Pairing a minibinder with an Asp23/Gls24 family protein

An exposed strand edge poses a double chemical problem: its backbone needs hydrogen-bond partners, and the side chains around it need neighbours of matching shape and polarity. Here the edge belongs to an Asp23/Gls24 family envelope stress response protein from Bacillota, and the partner is a 78-residue minibinder.

Target sequence: MKEFVGGSCYVANEVIDTVIAQAAAKVEGVSQVRGYDAKNGRLKSHYDKLIQTESQDGHLITALTLSVSRDAVIKDVVYQAQVAIKEEVESMFGLVCDRVDVVVI

Starting binder: SSSDYDIEIYLELVDATEDELILEAHVKIREKGEEEEDYAIVDIIIKDGDLTLELKDHDGDYDKYKEQLKAFLEHLFQ

Co-folded model of the target and the binder:
């Protein structure tokens, strides 16, 4: 939930998680984001066990699982994914992204 | 100014593609000091950093609050 002068805004987790998955999938070297259907640009029906996001008082933490292409440096790709996710959720929703936990498979 | 209205917005996902995000805002609007709430449904189309708002439904007098509502929604996505 985000509050502003004269009101409040409630954002469904599916909206936030779509943006997270899209941001991660655009990072060079990311080959798969679990729970995300890159062909159609949409979350899969059981994504909520694979992309886990919690938000409170304008702050957000998220955890996701991705795979990295064979020629990429895993540590660099993970860092770029974390930055991309943080920047996108902060710019789009005005949230403060405290942590992005990434598991590589 | 936004101070004359209490506005509560619920954002849901309508659709997403590689280059577009379409959200639906369910909006409750109440003038401060009044008990009656107005309701609006506004689609928000986000493409390449551009924001487009499309009114889908409303009750009450939308023209009274539409500019304040547009300003609120645009502020949310800055």
């Amino acid at each position: 939930m985000k509050e502003f002068v004269g009101g409040s805004c409630y954002v469904a987790n599916e909206v936030i998680d779509t943006v997270i998955a899209q941001a991660a999938a655009k990072v060079e070297g990311v080959s798969q984001v679990r729970g995300y259907d890159a062909k159609n640009g949409r979350l899969k029906s059981h994504y909520d066990k694979l992309i886990q996001t919690e938000s409170q008082d304008g702050h957000l933490i998220t955890a996701l699982t991705l795979s990295v292409s064979r020629d990429a440096v895993i540590k660099d790709v993970v860092y770029q994914a974390q930055v991309a996710i943080k920047e996108e959720v902060e710019s789009m929703f005005g949230l403060v992204c405290d942590r992005v936990d990434v598991v590589v498979i | 100014s936004s101070s004359d209205y209490d506005i509560e917005i619920y954002l849901e996902l309508v659709d997403a593609t590689e280059d577009e995000l379409i959200l639906e805002a369910h909006v409750k609007i109440r003038e401060k000091g009044e008990e009656e709430e107005d309701y609006a449904i506004v689609d928000i189309i986000i493409k390449d950093g551009d924001l487009t708002l499309e009114l889908k439904d409303h009750d009450g007098d939308y023209d009274k609050y539409k500019e304040q509502l547009k300003a609120f929604l645009e502020h949310l996505f800055q």

Every structure and outcome below is computed, and none is measured in a laboratory.

At the start, binder I7, I9 and L11, on the first strand, pair with the target's backbone between G6 and A12. Binder D15 forms a salt bridge with target R42, while the binder's helix covers target F4, C9, M92 and F93. Each step makes substitutions in the incumbent, the best binder so far.

1. What does E8N+I46V do? Prediction: the modelled interaction is about unchanged. On the first strand, E8 rests against target Y10, whereas N8 hydrogen-bonds to target S8. Position 46, on the third strand, only grazes target M92 with either side chain. The starting design remains the incumbent.

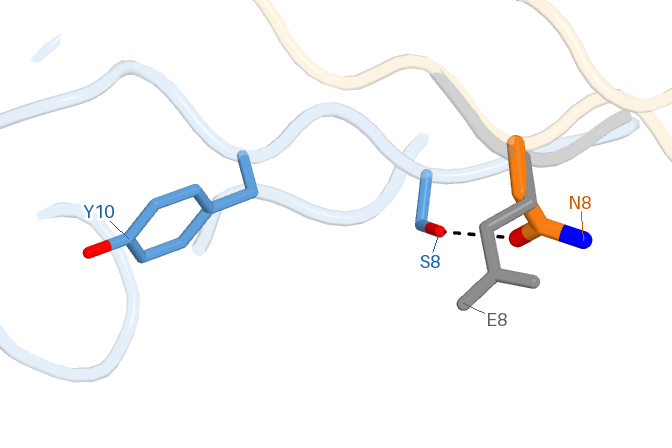
E8N beside target S8 and Y10, with the old side chain gray, the new one orange and target residues blue. These views use one predicted model apiece and draw its polar contacts as dashes; only those that persist from model to model count as bonds in the text.

2. How does E8W+A16L fare? Prediction: the modelled interaction gets much weaker, and no reliable complex emerges. A16, on the first strand, lies close to target T18, Q22 and the N40–R42 loop. Leucine may crowd that space, but the bulky W8 could equally be responsible. Both are dropped.

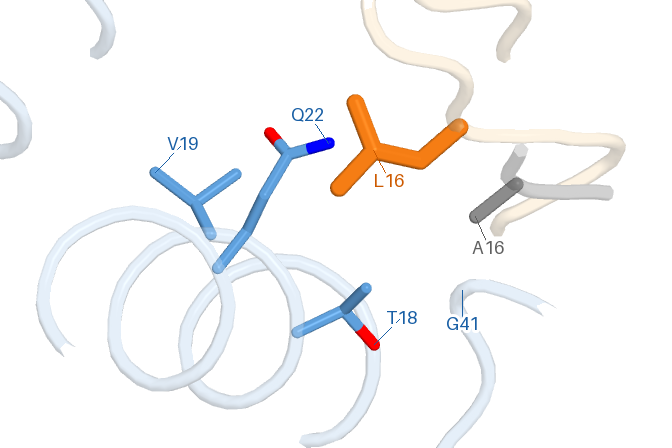
A16L with target T18, V19, Q22 and G41.

3. What follows from I9V+L11M? Prediction: little changes in the modelled interaction. Both strand positions keep their backbone hydrogen bonds. V9 still leans on target C9, while M11 retains leucine's contact with target V11 but gives up C9. These nonpolar swaps seem tolerated, though neither is kept.

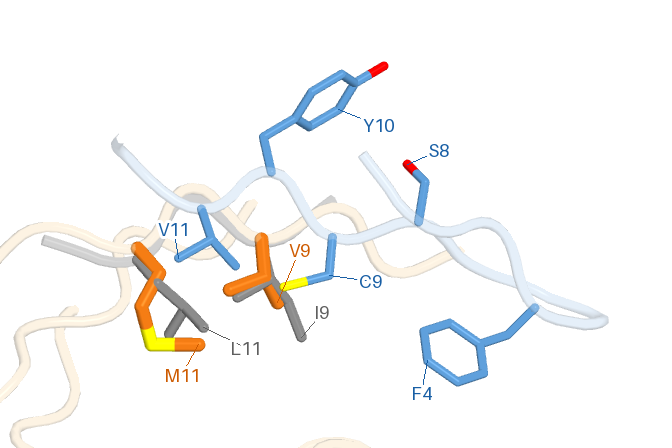
I9V+L11M among target F4, S8, C9, Y10 and V11.

4. What happens with D6R+F77L? Prediction: the modelled interaction gets stronger. D6 only brushes target G6, whereas the longer R6 lies against target G7. On the helix, L77 keeps target F93 but no longer presses on M92. Either substitution could supply the gain, and both enter the incumbent.

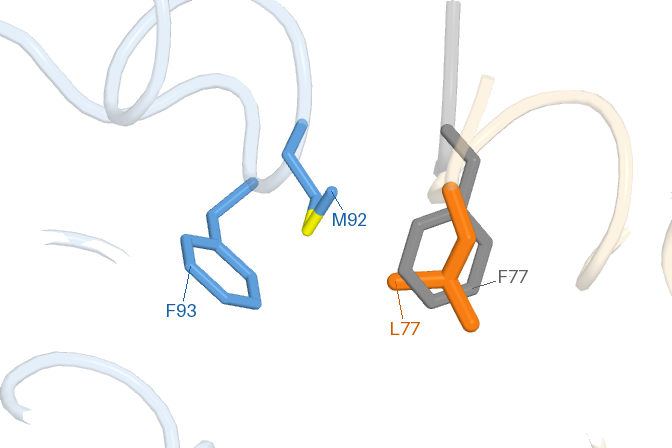
F77L next to target M92 and F93.

5. What is the effect of E8D+E18P? Prediction: a stronger modelled interaction results. E8 now only skims the target, while the shorter D8 hydrogen-bonds to target S8, including its backbone. In a binder loop, P18 turns a glancing contact with target N40 and G41 into packing. Proline may steady the loop, though its share is unresolved. Both are carried forward.

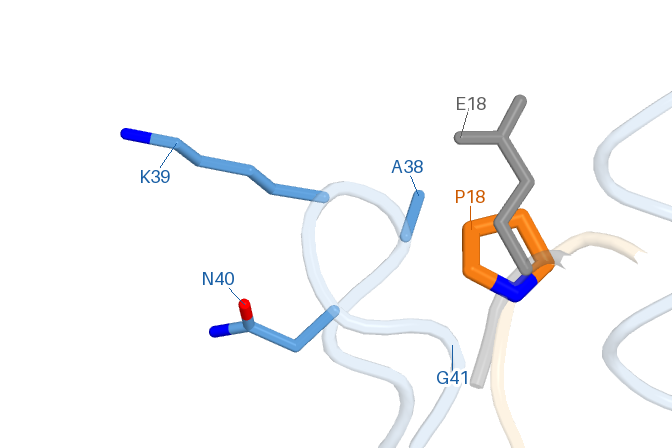
E18P beside target A38, K39, N40 and G41.

6. How does I7K+L11F compare? Prediction: the modelled interaction strengthens. K7 keeps the strand pairing and adds a hydrogen bond to target G6's backbone. F11, like leucine, sits against target C9 and V11, perhaps filling that nonpolar patch better. Elsewhere, E20 gains a backbone hydrogen bond to target Q22, L23 reaches target F93, and I9 leaves target C9. This becomes the incumbent.

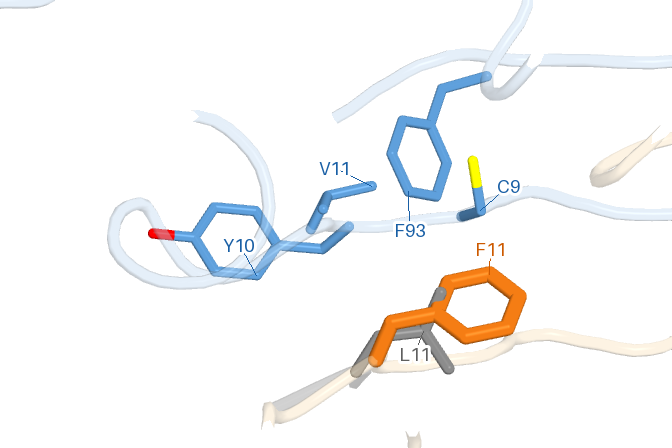
L11F with target C9, Y10, V11 and F93.

7. What does F11L+E12D do? Prediction: the modelled interaction gets weaker. L11 keeps the same partners as F11, and position 12 remains at the fringe of target A12 and V15. However, the incumbent's salt bridge from R6 to target E3 disappears, along with hydrogen bonds from K7 and D8. The incumbent stays.

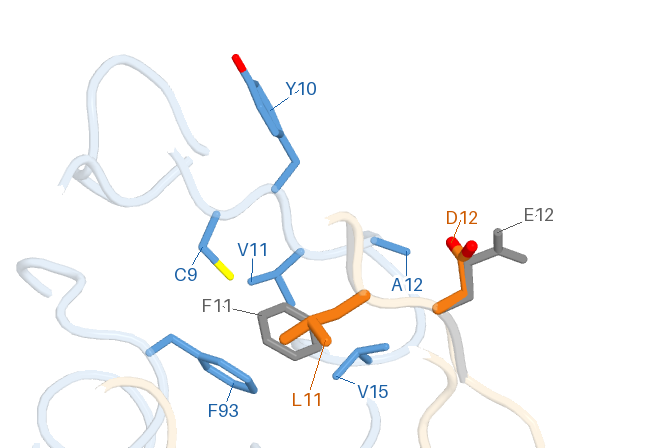
F11L+E12D near target C9, V11, A12, V15 and F93.

8. What about S3N+F11L? Prediction: this pair weakens the modelled interaction. In a loop, S3 has no steady partner and N3 scarcely reaches target V5, making the lost ring the likelier cause. L23 also parts from target F93, and F72 from target G7. Neither substitution is kept.

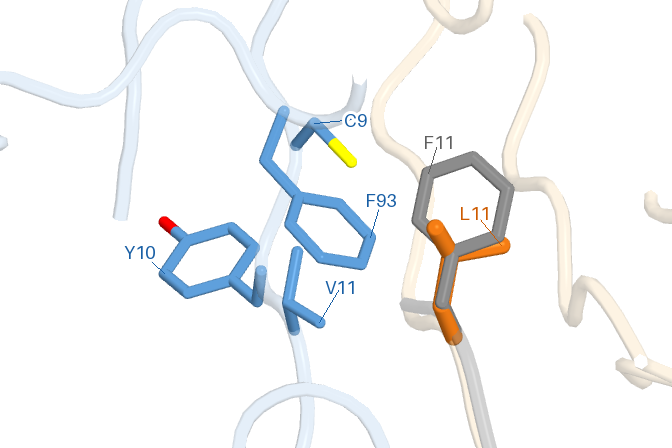
F11L beside target C9, Y10, V11 and F93.

9. How does F11L+L77F fare? Prediction: the modelled interaction comes out weaker. Both positions revert to their starting residues, with F77 meeting target M92 in place of F93. L23 loses target F93 too, and E20 loses its bond to target Q22. The incumbent stands.

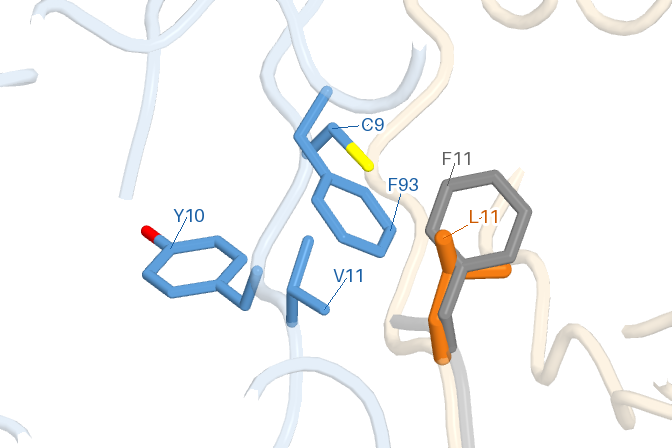
F11L among target C9, Y10, V11 and F93.

10. What follows from F11L+P18D? Prediction: the modelled interaction weakens, so the pair is dropped. D18 merely brushes target G41, where proline nestles against the loop, and L21 leaves target T18. Every pair containing F11L falls behind, suggesting that the ring matters, although position 11's unchanged partners do not show why.

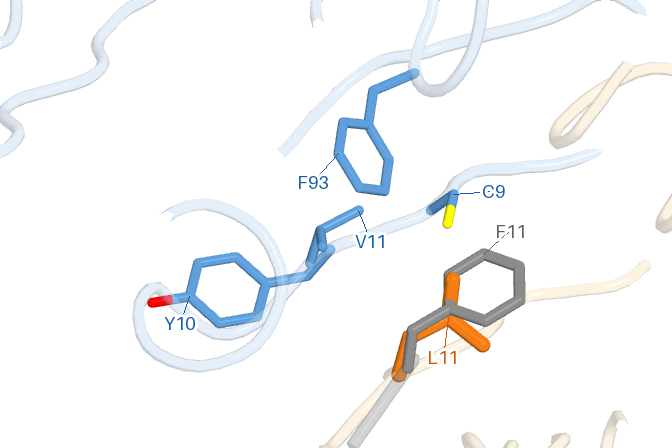
F11L with target C9, Y10, V11 and F93.

11. What happens with R6V+F11Y? Prediction: the modelled interaction gets far weaker, with no dependable binding arrangement. Valine cannot replace R6's salt bridge to target E3, and tyrosine would bring a hydroxyl toward nonpolar target C9 and V11. Either could be costly, and both are discarded.

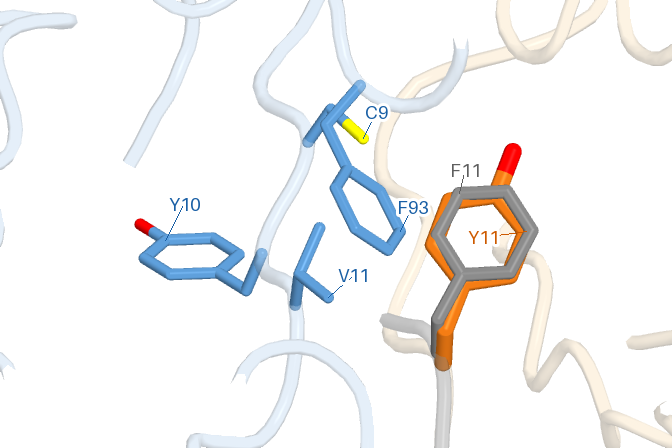
F11Y near target C9, Y10, V11 and F93.

12. How does R6E+I9Y compare? Prediction: a much weaker modelled interaction follows. Y9 keeps the backbone pairing and adds packing against target F4 and C9. E6, however, loses the salt bridge to target E3 and may repel it. Tyrosine's bulk could also disturb the fit. The incumbent remains.

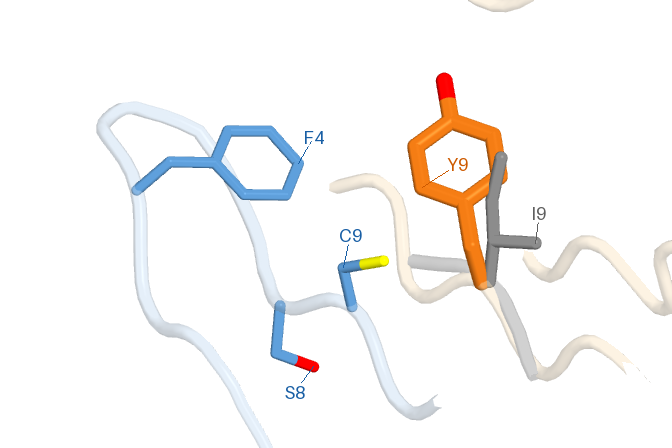
I9Y beside target F4, S8 and C9.

13. What is the effect of F11W+I46Q? Prediction: the modelled interaction weakens sharply, and the binder cannot be placed with confidence. Tryptophan may be too large beside target C9 and V11, while glutamine puts a polar group where I46 now rests on target M92. Neither is carried forward.

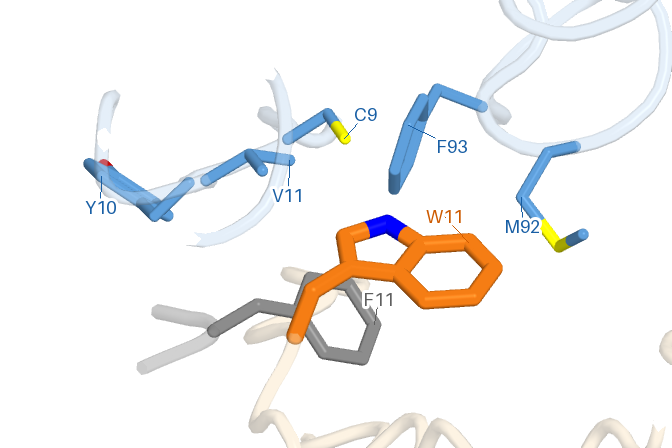
F11W among target C9, V11, M92 and F93.

14. What does S3M+D15N do? Prediction: it makes the modelled interaction much weaker. Position 3 still has no steady partner, which points to the charge lost at 15. N15 forfeits the salt bridge to target R42 and only skims target N40 and G41. F11 also loses target V11 and its backbone bond to target A12. The pair is dropped.

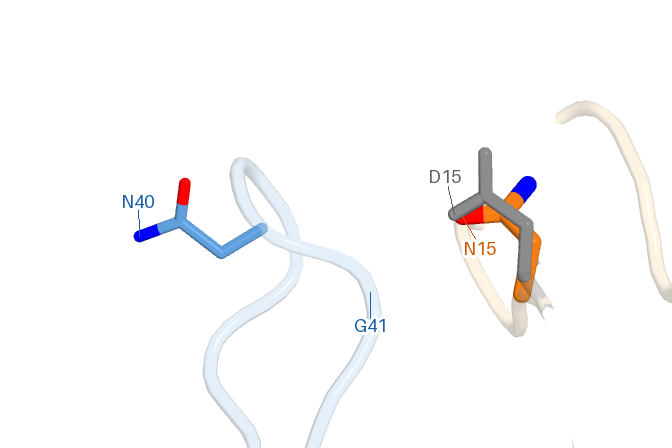
D15N near target N40 and G41, with the old binder laid onto the new pose.

15. What about E12K+I46N? Prediction: the modelled interaction becomes far weaker. Position 12 hardly touches target A12 and V15 with either charge, whereas N46 loses isoleucine's close contact with target M92. That hydrophobic loss is a plausible cause, though the charge reversal may contribute. The incumbent stays.

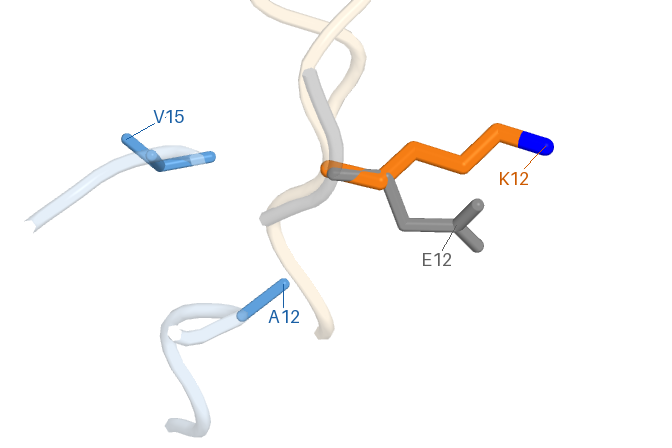
E12K next to target A12 and V15.

16. How does D15M+L77F fare? Prediction: the modelled interaction weakens greatly. Uncharged M15 cannot bridge to target R42, and F77 again trades target F93 for M92. New contacts from D4 and Y5 to target E3 and K2 apparently do not compensate. Both substitutions are discarded.

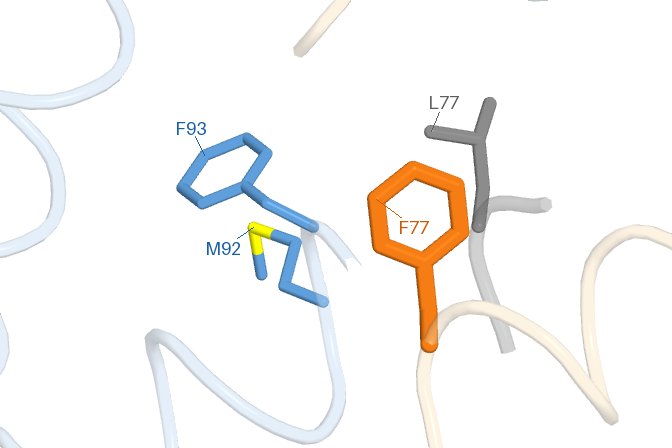
L77F beside target M92 and F93.

17. What happens with D15E+L21M? Prediction: the modelled interaction gets much weaker. E15 keeps the charge yet loses the salt bridge to target R42, suggesting that length matters too. On the second strand, M21 loosens leucine's contact with target T18, so the cause may be shared. Neither is kept.

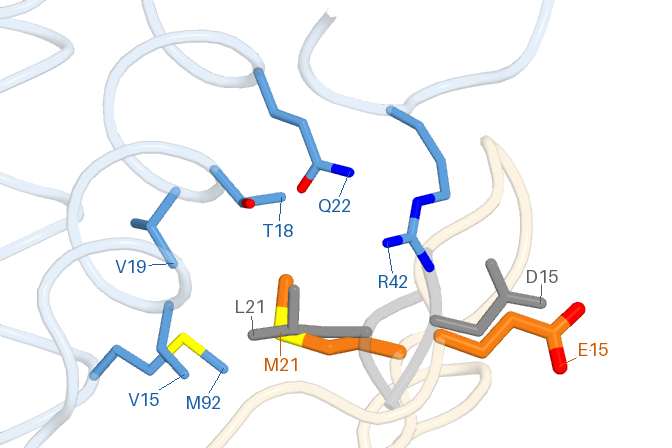
D15E+L21M with target T18, V19, Q22, R42 and M92.

The best design overall is the incumbent from step 6, carrying D6R+I7K+E8D+L11F+E18P+F77L. Its modelled interaction is much stronger than the starting design's, and its interface is predicted with confidence.

Final binder: SSSDYRKDIYFELVDATPDELILEAHVKIREKGEEEEDYAIVDIIIKDGDLTLELKDHDGDYDKYKEQLKAFLEHLLQ

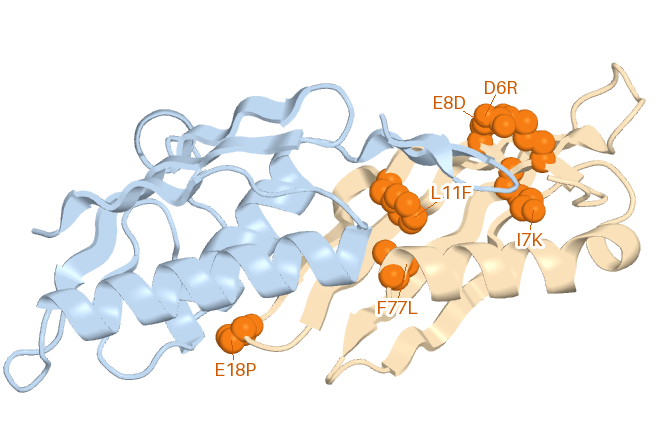
The whole final complex, with the target pale blue, the binder pale orange and side chains that differ from the start as orange spheres.

The predictions favor a binder that pairs with the target's strand through the backbone of positions 7, 9 and 11. Phenylalanine at 11, against target C9 and V11, is the best-supported substitution. Complementary charges flank this pairing: arginine at 6 for target E3, and aspartate at 15 for target R42.

The favored design also covers nonpolar surface, with L21 on target T18, I46 on target M92, L23 and L77 on target F93, and F72 and L76 on target F4. K7 and D8 supply hydrogen bonds, and P18 fits against the target's N40–G41 loop, though their separate contributions are unknown.

Because substitutions come in pairs, the cautions are inferences. The predictions argue against leucine, tyrosine or tryptophan in place of F11, polar residues at 46, and removing the positive charge at 6. They likewise disfavor replacing D15, even with a longer acid, and adding bulk at 8 and 16 together.